# Mutational analysis of a minibinder against a Leviviricetes coat protein

The target was a coat protein from Leviviricetes.

Target sequence: MSITSPISVVIGGTTWLLNKINNDAYGSEYFGSGADSEVTMKIRHTREKALADGTSYDRHNVEIRETVYPTDTSPQLERHCYVVLRNKRNDDKTAVVDTWEGLVDFLTDAHLADLAAWVN

Starting binder sequence: PSPAEIALEQRYENNMRNFYQQYDQNMRGMSPEQQEAYRKEFAAFMAQQERLYAEARQRYAAERRALQQ

Structure prediction before any mutation:
Amino acid sequence: MSITSPISVVIGGTTWLLNKINNDAYGSEYFGSGADSEVTMKIRHTREKALADGTSYDRHNVEIRETVYPTDTSPQLERHCYVVLRNKRNDDKTAVVDTWEGLVDFLTDAHLADLAAWVN
Amino acid sequence: PSPAEIALEQRYENNMRNFYQQYDQNMRGMSPEQQEAYRKEFAAFMAQQERLYAEARQRYAAERRALQQ
Repeated sequence: MSITSPISVVIGGTTWLLNKINNDAYGSEYFGSGADSEVTMKIRHTREKALADGTSYDRHNVEIRETVYPTDTSPQLERHCYVVLRNKRNDDKTAVVDTWEGLVDFLTDAHLADLAAWVN
Repeated sequence: PSPAEIALEQRYENNMRNFYQQYDQNMRGMSPEQQEAYRKEFAAFMAQQERLYAEARQRYAAERRALQQ
């Protein structure tokens, strides 16, 4: 089972359909271009090297990048966000996801605006 | 037209072609129920894209005019 193509995301009230442009057994890349910008989403899974005691973590990276096209008066710019999610191999997946959801739920529109304004 | 306006129209032509090519590829992997939902979603997406390009054309032209003063 895999995440289907296209991925639908909403940015500033605009719906983006991001189509899979690359994939392998451990990751995928999605892309969409619009009038003013283009968006890439990357998903990657990695198994971290085991520690000396045999403990191993899995890593899941989800990244979104918007590249805003230059205009006659404005240069190209990028907007970038990524999340790295880690879980110990064989941990209780429900408990792991609950922890991840705590951070995701904290990232409300108001808190994201606060972060952009350097509020902590 | 300005370089930004030329680039916008080139993006429009290329993207419209690519959107339909991707639509066809995505449909091939779908059940009939998935295809019906996707068709509606894609139609709304295309309508939105046409509006966004029309708006961008207006903004880029206004920006060009402002620079010429």

All complexes of target and binder described here were modelled, and the binding outcomes drawn from them are predictions rather than measurements.

## 1. R11->V

The binder mutation R11->V sharply decreased predicted affinity. In the starting design, which served as the first baseline, R11 on helix 1 hydrogen-bonded to the backbone of target A35 and rested against target Y69. With valine, no reliable complex was obtained. A short, branched side chain probably could not replace the reach and hydrogen bonding of arginine.

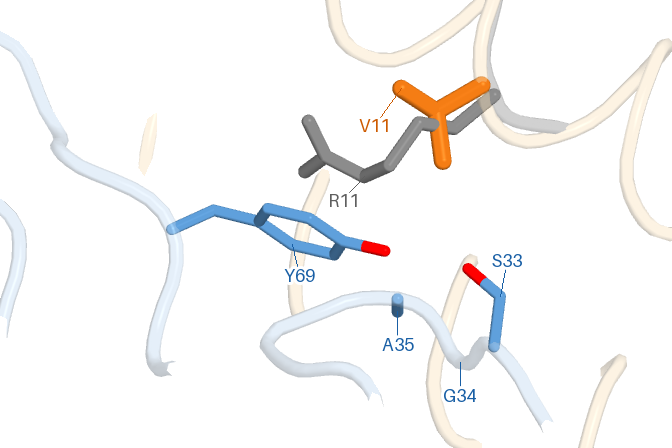
R11->V overlaid on the baseline pose, with the old side chain in gray, the new one in orange and target S33, G34, A35 and Y69 in blue. Throughout, dashed lines are the polar contacts of just the one model drawn; the text goes by what most predictions agree on, which may be fewer bonds.

## 2. R11->G

R11->G was also predicted to be very harmful, and the binder could not be placed with confidence. Glycine has no side chain to offer target A35 or Y69, and it tends to destabilize helices. The similar result with valine suggested that the loss of arginine was the common cause.

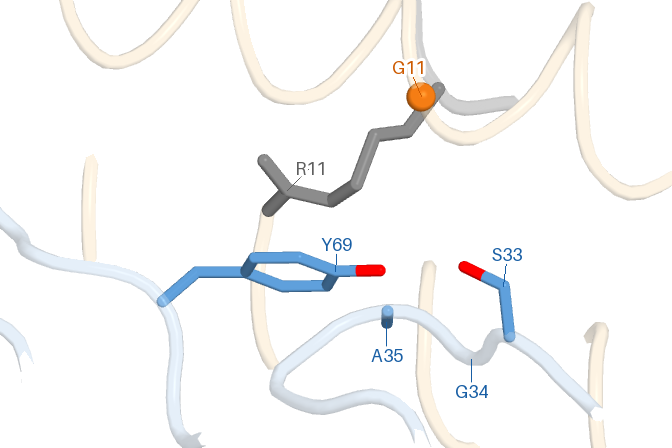
R11->G overlaid on the baseline pose, near target S33, G34, A35 and Y69.

## 3. N15->D/E63->Q

N15->D/E63->Q left predicted affinity about the same and was not adopted. On helix 1, binder D15 still touched and hydrogen-bonded to target S33, but lacked asparagine's bond to its backbone. On helix 2, E63 had hydrogen-bonded to target T71, T73 and the D72 backbone, a loop that Q63 only grazed. Binder E41 also lost its bond to target S8. Removing a negative charge beside target D72 may have offset these losses.

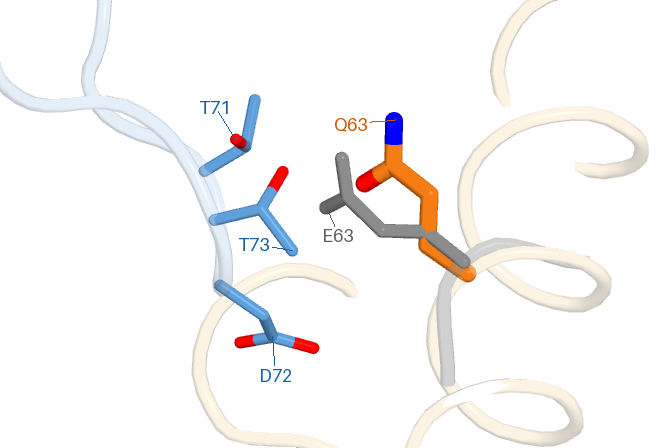
E63->Q beside target T71, D72 and T73.

## 4. L8->F/Q22->H

With L8->F/Q22->H, predicted affinity decreased steeply. Both positions lie on binder helix 1, where L8 had packed against target A35 and Q22 against target N19. The candidate had no dependable binding pose. Either rigid ring might have fitted poorly, but their effects could not be separated.

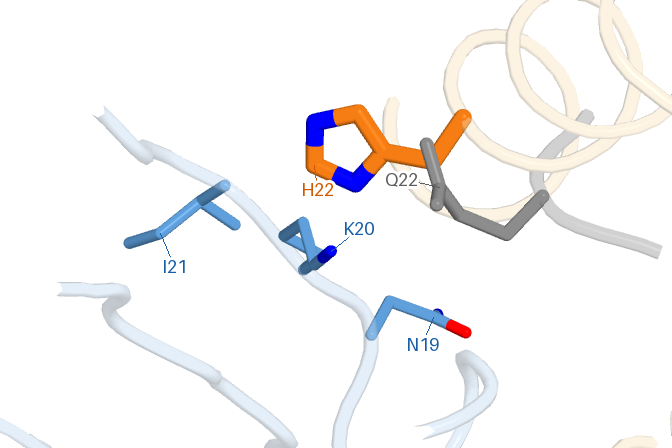
Q22->H with target N19, K20 and I21.

## 5. A4->D

A4->D caused a large decrease in predicted affinity. Near the start of helix 1, binder A4 had touched target T71 while its backbone hydrogen-bonded to target D72. The new complex was too uncertain to interpret, but repulsion between the introduced aspartate and target D72 was a plausible cause.

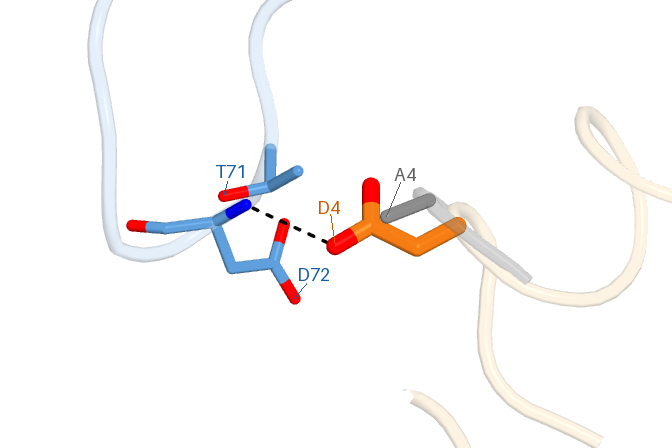
A4->D next to target T71 and D72.

## 6. Y53->L

Y53->L was predicted to be strongly harmful. Binder Y53, on helix 2, had lain against target G34 and A35 and hydrogen-bonded to the G34 backbone. Leucine gave no credible bound arrangement. Such small target residues leave the backbone exposed, and a flat aromatic ring may cover it better than a branched aliphatic group.

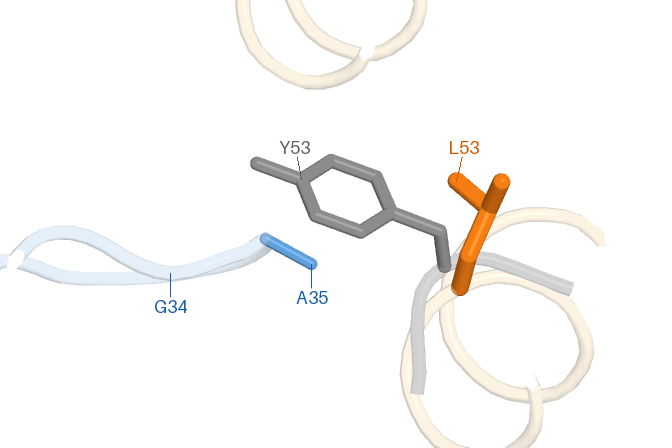
Y53->L facing target G34 and A35.

## 7. A4->S

A4->S increased predicted affinity, and this candidate became the baseline. Binder S4 preserved alanine's packing against target T71 and its backbone bond to target D72, while adding hydrogen bonds to the side chain and backbone of D72. A small, neutral hydroxyl can donate to a carboxylate that aspartate would repel, which probably explained the opposite outcomes at this position.

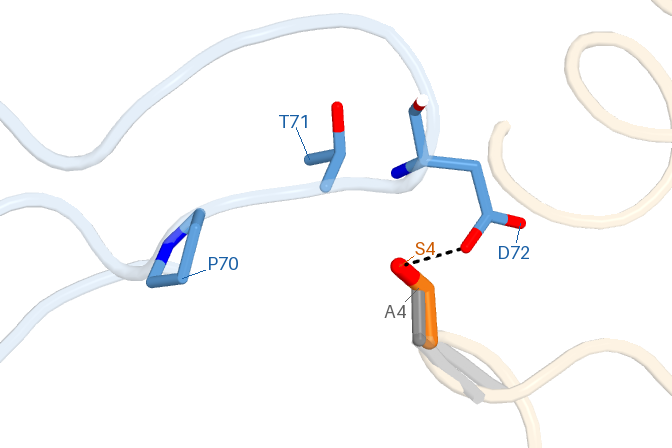
A4->S with target P70, T71 and D72.

## 8. Q49->E/Y53->F/Y60->R

Together, the helix 2 mutations Q49->E/Y53->F/Y60->R were predicted to be helpful, and all were carried forward. Binder R60 replaced tyrosine's hydrogen bond to target D36 with a salt bridge and still leaned on target T71. F53 gave up the bond to the target G34 backbone but continued to cover G34 and A35, suggesting that the ring mattered more than the hydroxyl. E49, like Q49, only brushed the target.

Elsewhere, binder E63 gained a hydrogen bond to the target D72 backbone as S4 lost its own, and N15 stopped packing against target S33. The salt bridge was a plausible source of the gain, although no candidate isolated it.

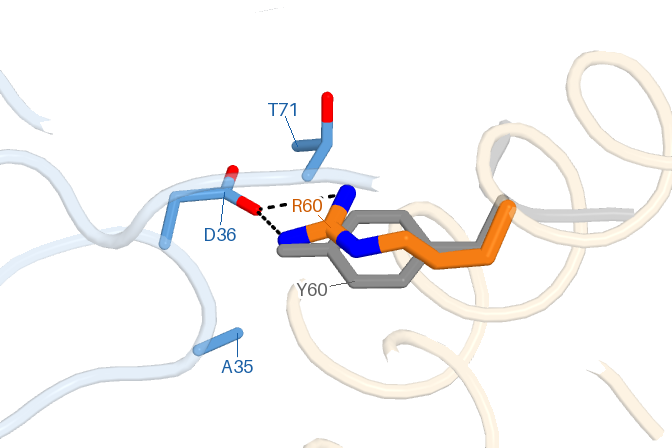
Y60->R near target A35, D36 and T71.

## 9. F19->Y

F19->Y was predicted to be harmless but of no clear benefit, so the baseline stood. Binder F19, on helix 1, had made only glancing contact with target S33, whereas tyrosine hydrogen-bonded to its backbone. The new bond may have done little more than repay the cost of taking the hydroxyl out of water.

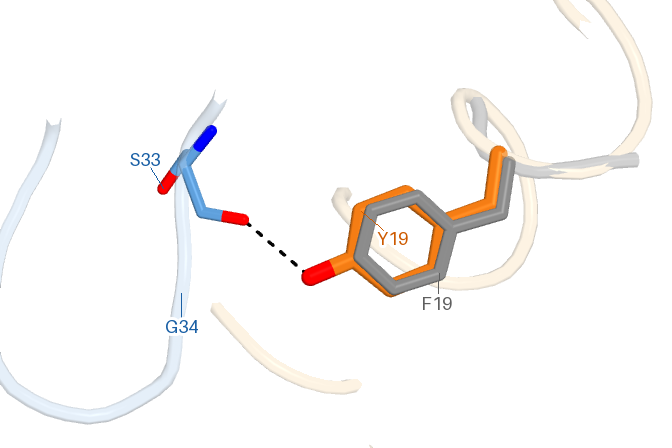
F19->Y beside target S33 and G34.

## 10. E49->I

Predicted affinity decreased with E49->I. On helix 2, binder E49 had skimmed target T15, S33, G34 and A35, while isoleucine made no persistent contact. Binder N15 regained its packing against target S33, but N26 lost its packing against target P6. This peripheral position may suit a polar side chain, though the contacts offered no clear explanation.

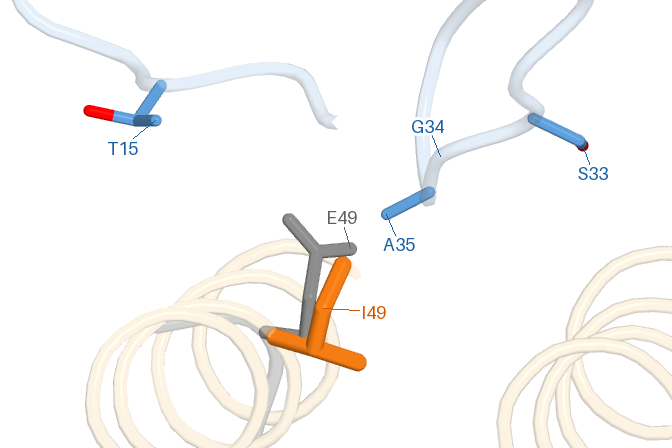
E49->I with target T15, S33, G34 and A35.

## 11. Q48->T/F53->L/R59->Y

Q48->T/F53->L/R59->Y greatly decreased predicted affinity and left the pose uncertain. Along binder helix 2, Q48 had touched target T14 and hydrogen-bonded to the T15 backbone, F53 had covered target G34 and A35, and R59 had formed a salt bridge with target D36. Leucine at position 53 had already been very unfavorable alone, so it may have sufficed here; the cost of the other mutations remained unknown.

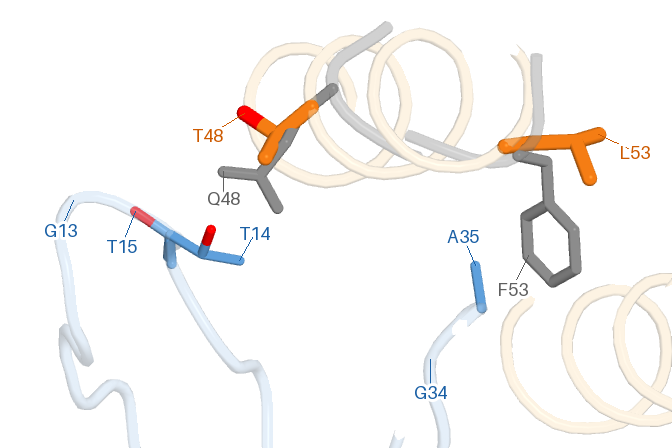
Q48->T/F53->L overlaid on the baseline pose, with target G13, T14, T15, G34 and A35.

## 12. F19->Y/Q22->A

Predicted affinity increased with F19->Y/Q22->A, and both helix 1 mutations entered the baseline. Binder Y19 again hydrogen-bonded to the backbone of target S33, A22 retained glutamine's packing against target N19, and N26 gained a hydrogen bond to target S5. Because F19->Y alone had been neutral, the gain appeared to require Q22->A, either by itself or together with the tyrosine. Alanine is small and favors helices, and it may have let this segment settle better against the target.

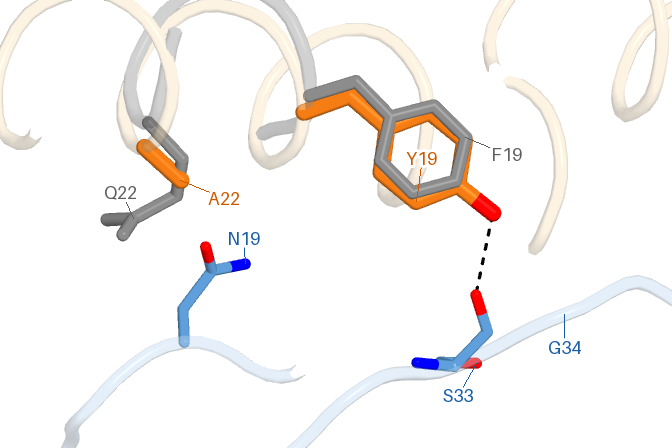
F19->Y/Q22->A near target N19, S33 and G34.

## 13. R11->Q/E63->L

R11->Q/E63->L was predicted to be highly harmful, and no trustworthy complex emerged. Glutamine is shorter than binder R11, which had reached target A35 and Y69, and lacks its charge. Leucine cannot reproduce the side-chain hydrogen bonds from binder E63 to target T71 and T73. Earlier results made the loss of arginine a likely cause, without excluding a contribution from L63.

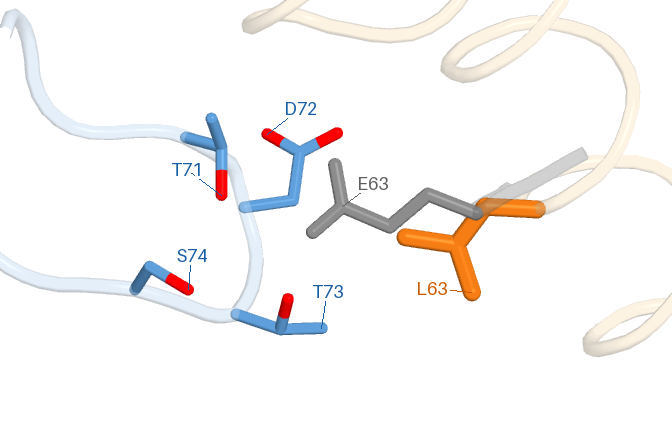
E63->L overlaid on the baseline pose, beside target T71, D72, T73 and S74.

## 14. E41->Q/A61->E

Predicted affinity was essentially unchanged by E41->Q/A61->E, and the pair was not retained. On binder helix 2, Q41 lay against target L17 as glutamate had, while position 61 made no lasting contact with either side chain. The packing at position 41 apparently did not need a negative charge.

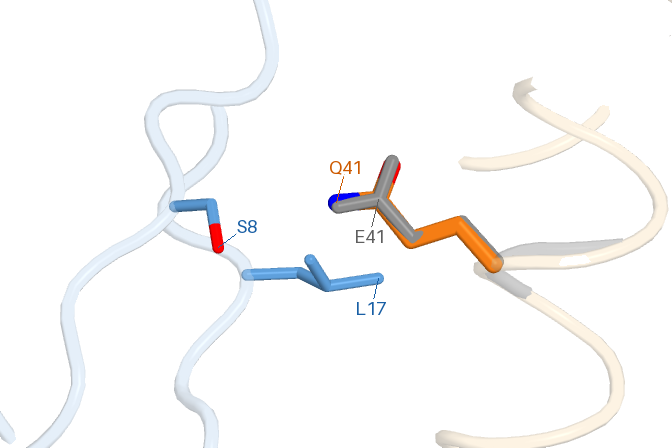
E41->Q with target S8 and L17.

## 15. E41->W/F53->W/R60->N

E41->W/F53->W/R60->N brought a large decrease in predicted affinity, with no reliable placement of the binder. Its helix 2 had met target L17 through E41, target G34 and A35 through F53, and target D36 and T71 through R60. Tryptophan may have been too bulky at either site, and asparagine could not maintain the salt bridge, but no single cause could be assigned.

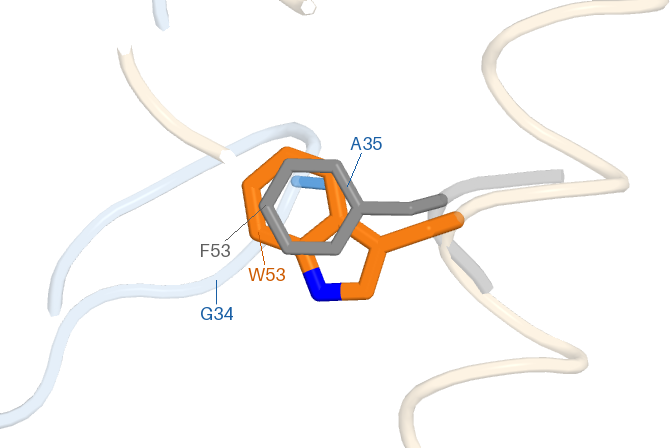
F53->W facing target G34 and A35.

## 16. R11->Y/N15->Q/N26->Y

The combination R11->Y/N15->Q/N26->Y was predicted to be very harmful. It altered hydrogen-bonding residues all along binder helix 1: R11 had bonded to target A35, N15 to target S33, and N26 to target S5 and N19. No convincing pose remained. Since every other replacement of R11 had also fared badly, the result revealed little about positions 15 and 26.

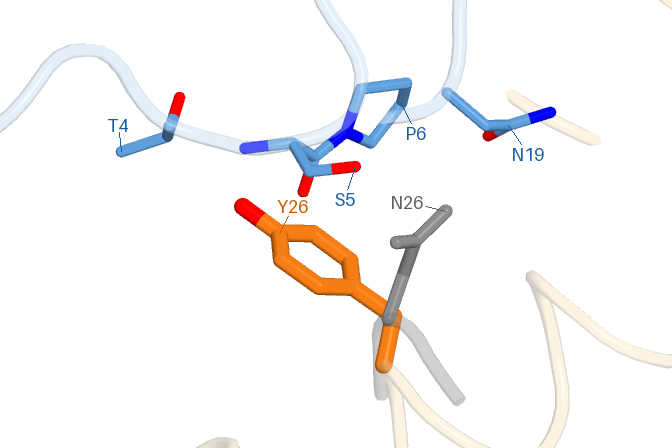
N26->Y overlaid on the baseline pose, near target T4, S5, P6 and N19.

## 17. S4->A/L8->K/R59->Q

S4->A/L8->K/R59->Q sharply decreased predicted affinity, and the bound arrangement was unresolved. The binder lost the S4 hydroxyl that bonded to target D72, acquired a charge where L8 had met the methyl group of target A35, and gave up the R59 charge that paired with target D36. Reversing the favorable serine mutation probably contributed, although all three changes could have carried a cost.

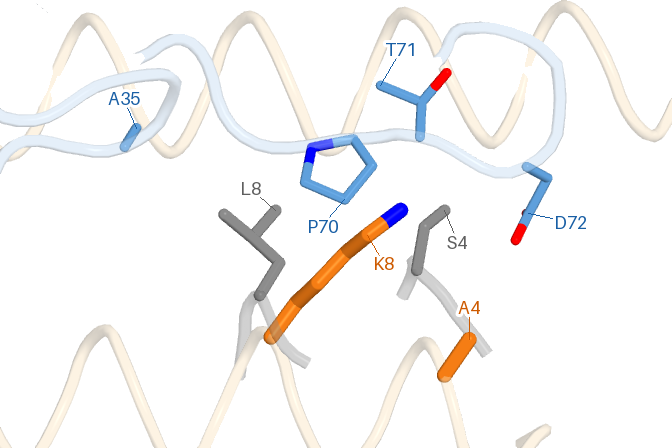
S4->A/L8->K overlaid on the baseline pose, with target A35, P70, T71 and D72.

## 18. Y38->I/E41->R

Y38->I/E41->R was predicted to be harmful. On helix 2, binder Y38 had rested against target P6, a common pairing of aromatic ring and proline, whereas I38 had no stable contact. R41 kept the packing against target L17 and also reached P6. However, binder A22 no longer packed against target N19, and N26 lost its bond to target S5 and its packing against P6. The mutations may therefore have disturbed the seating of the neighboring helix.

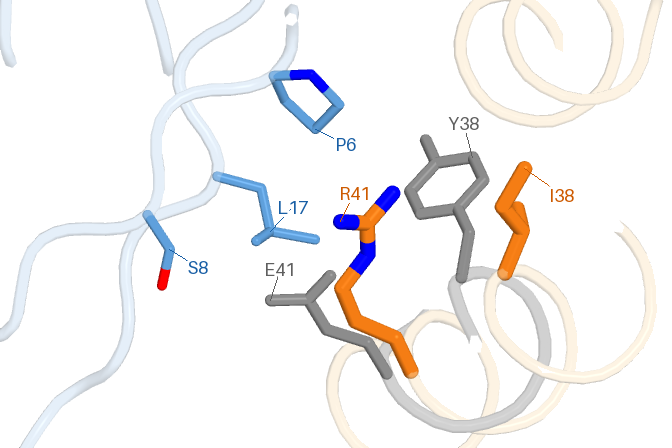
Y38->I/E41->R beside target P6, S8 and L17.

## 19. F45->Y/A56->S/E63->L

Predicted affinity decreased greatly with F45->Y/A56->S/E63->L, despite new contacts along binder helix 2. Y45 extended phenylalanine's packing on target L17 to T15 and W16, and S56 hydrogen-bonded to target D36, which alanine had scarcely reached. L63 still touched target T73 but lost glutamate's hydrogen bonds to that loop. Binder N26 also lost its bonds to target S5 and N19 and its packing against P6.

Weakened contacts at position 63 had been tolerated in candidate 3, so the disruption around N26, or leucine's nonpolar character, may have mattered more. The individual effects were not separated.

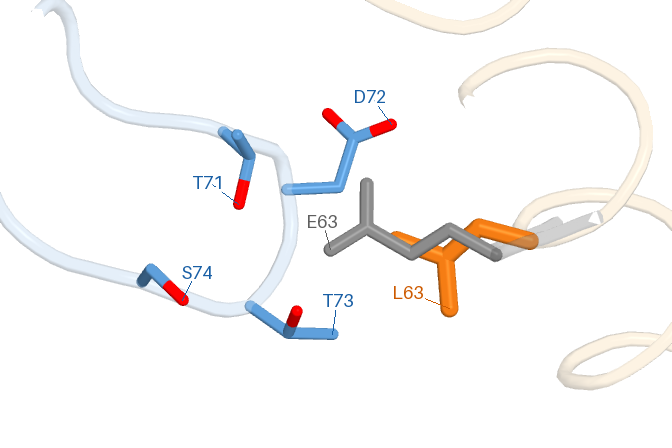
E63->L with target T71, D72, T73 and S74.

## The final design and the target's preferences

Candidate 12 was the best design overall. It carried A4->S/F19->Y/Q22->A/Q49->E/Y53->F/Y60->R, had a confidently modelled interface, and showed a large increase in predicted affinity over the start.

Final binder sequence: PSPSEIALEQRYENNMRNYYQAYDQNMRGMSPEQQEAYRKEFAAFMAQEERLFAEARQRRAAERRALQQ

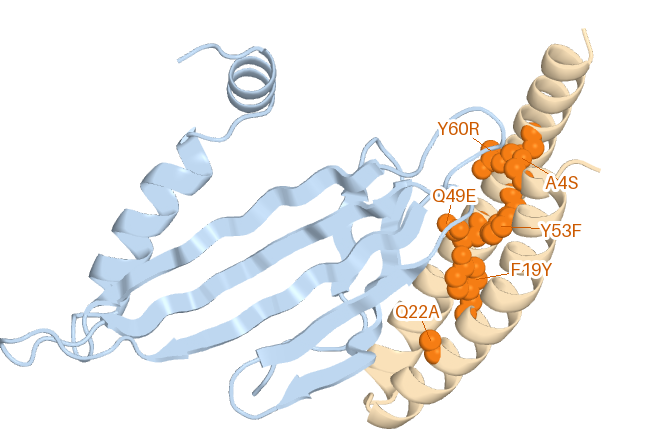
The whole final complex, with the target in pale blue, the binder in pale orange and the side chains that differ from the start as orange spheres.

The predictions most clearly favored arginine at binder position 11, reaching target A35 and Y69; phenylalanine or tyrosine at 53, covering target G34 and A35; and serine at 4, hydrogen-bonding to target D72. Evidence from combined mutations also supported arginines at 59 and 60 around target D36, leucine at 8 against target A35, and alanine at 22 alongside tyrosine at 19.

Other preferences were less certain. The favored design used binder N15 to bond with target S33, N26 and Y38 to hold the loop around target P6, F45 to cover target L17, and Q48 to bond with the target T15 backbone. Binder positions 41 and 63 accepted glutamate or glutamine, and 15 tolerated aspartate, each in a paired change.

The predictions argued against replacing binder R11, placing a negative charge at position 4, or using leucine at 53 or isoleucine at 49. Candidates that weakened the contacts of binder N26 also fared worse, even when they gained contacts elsewhere.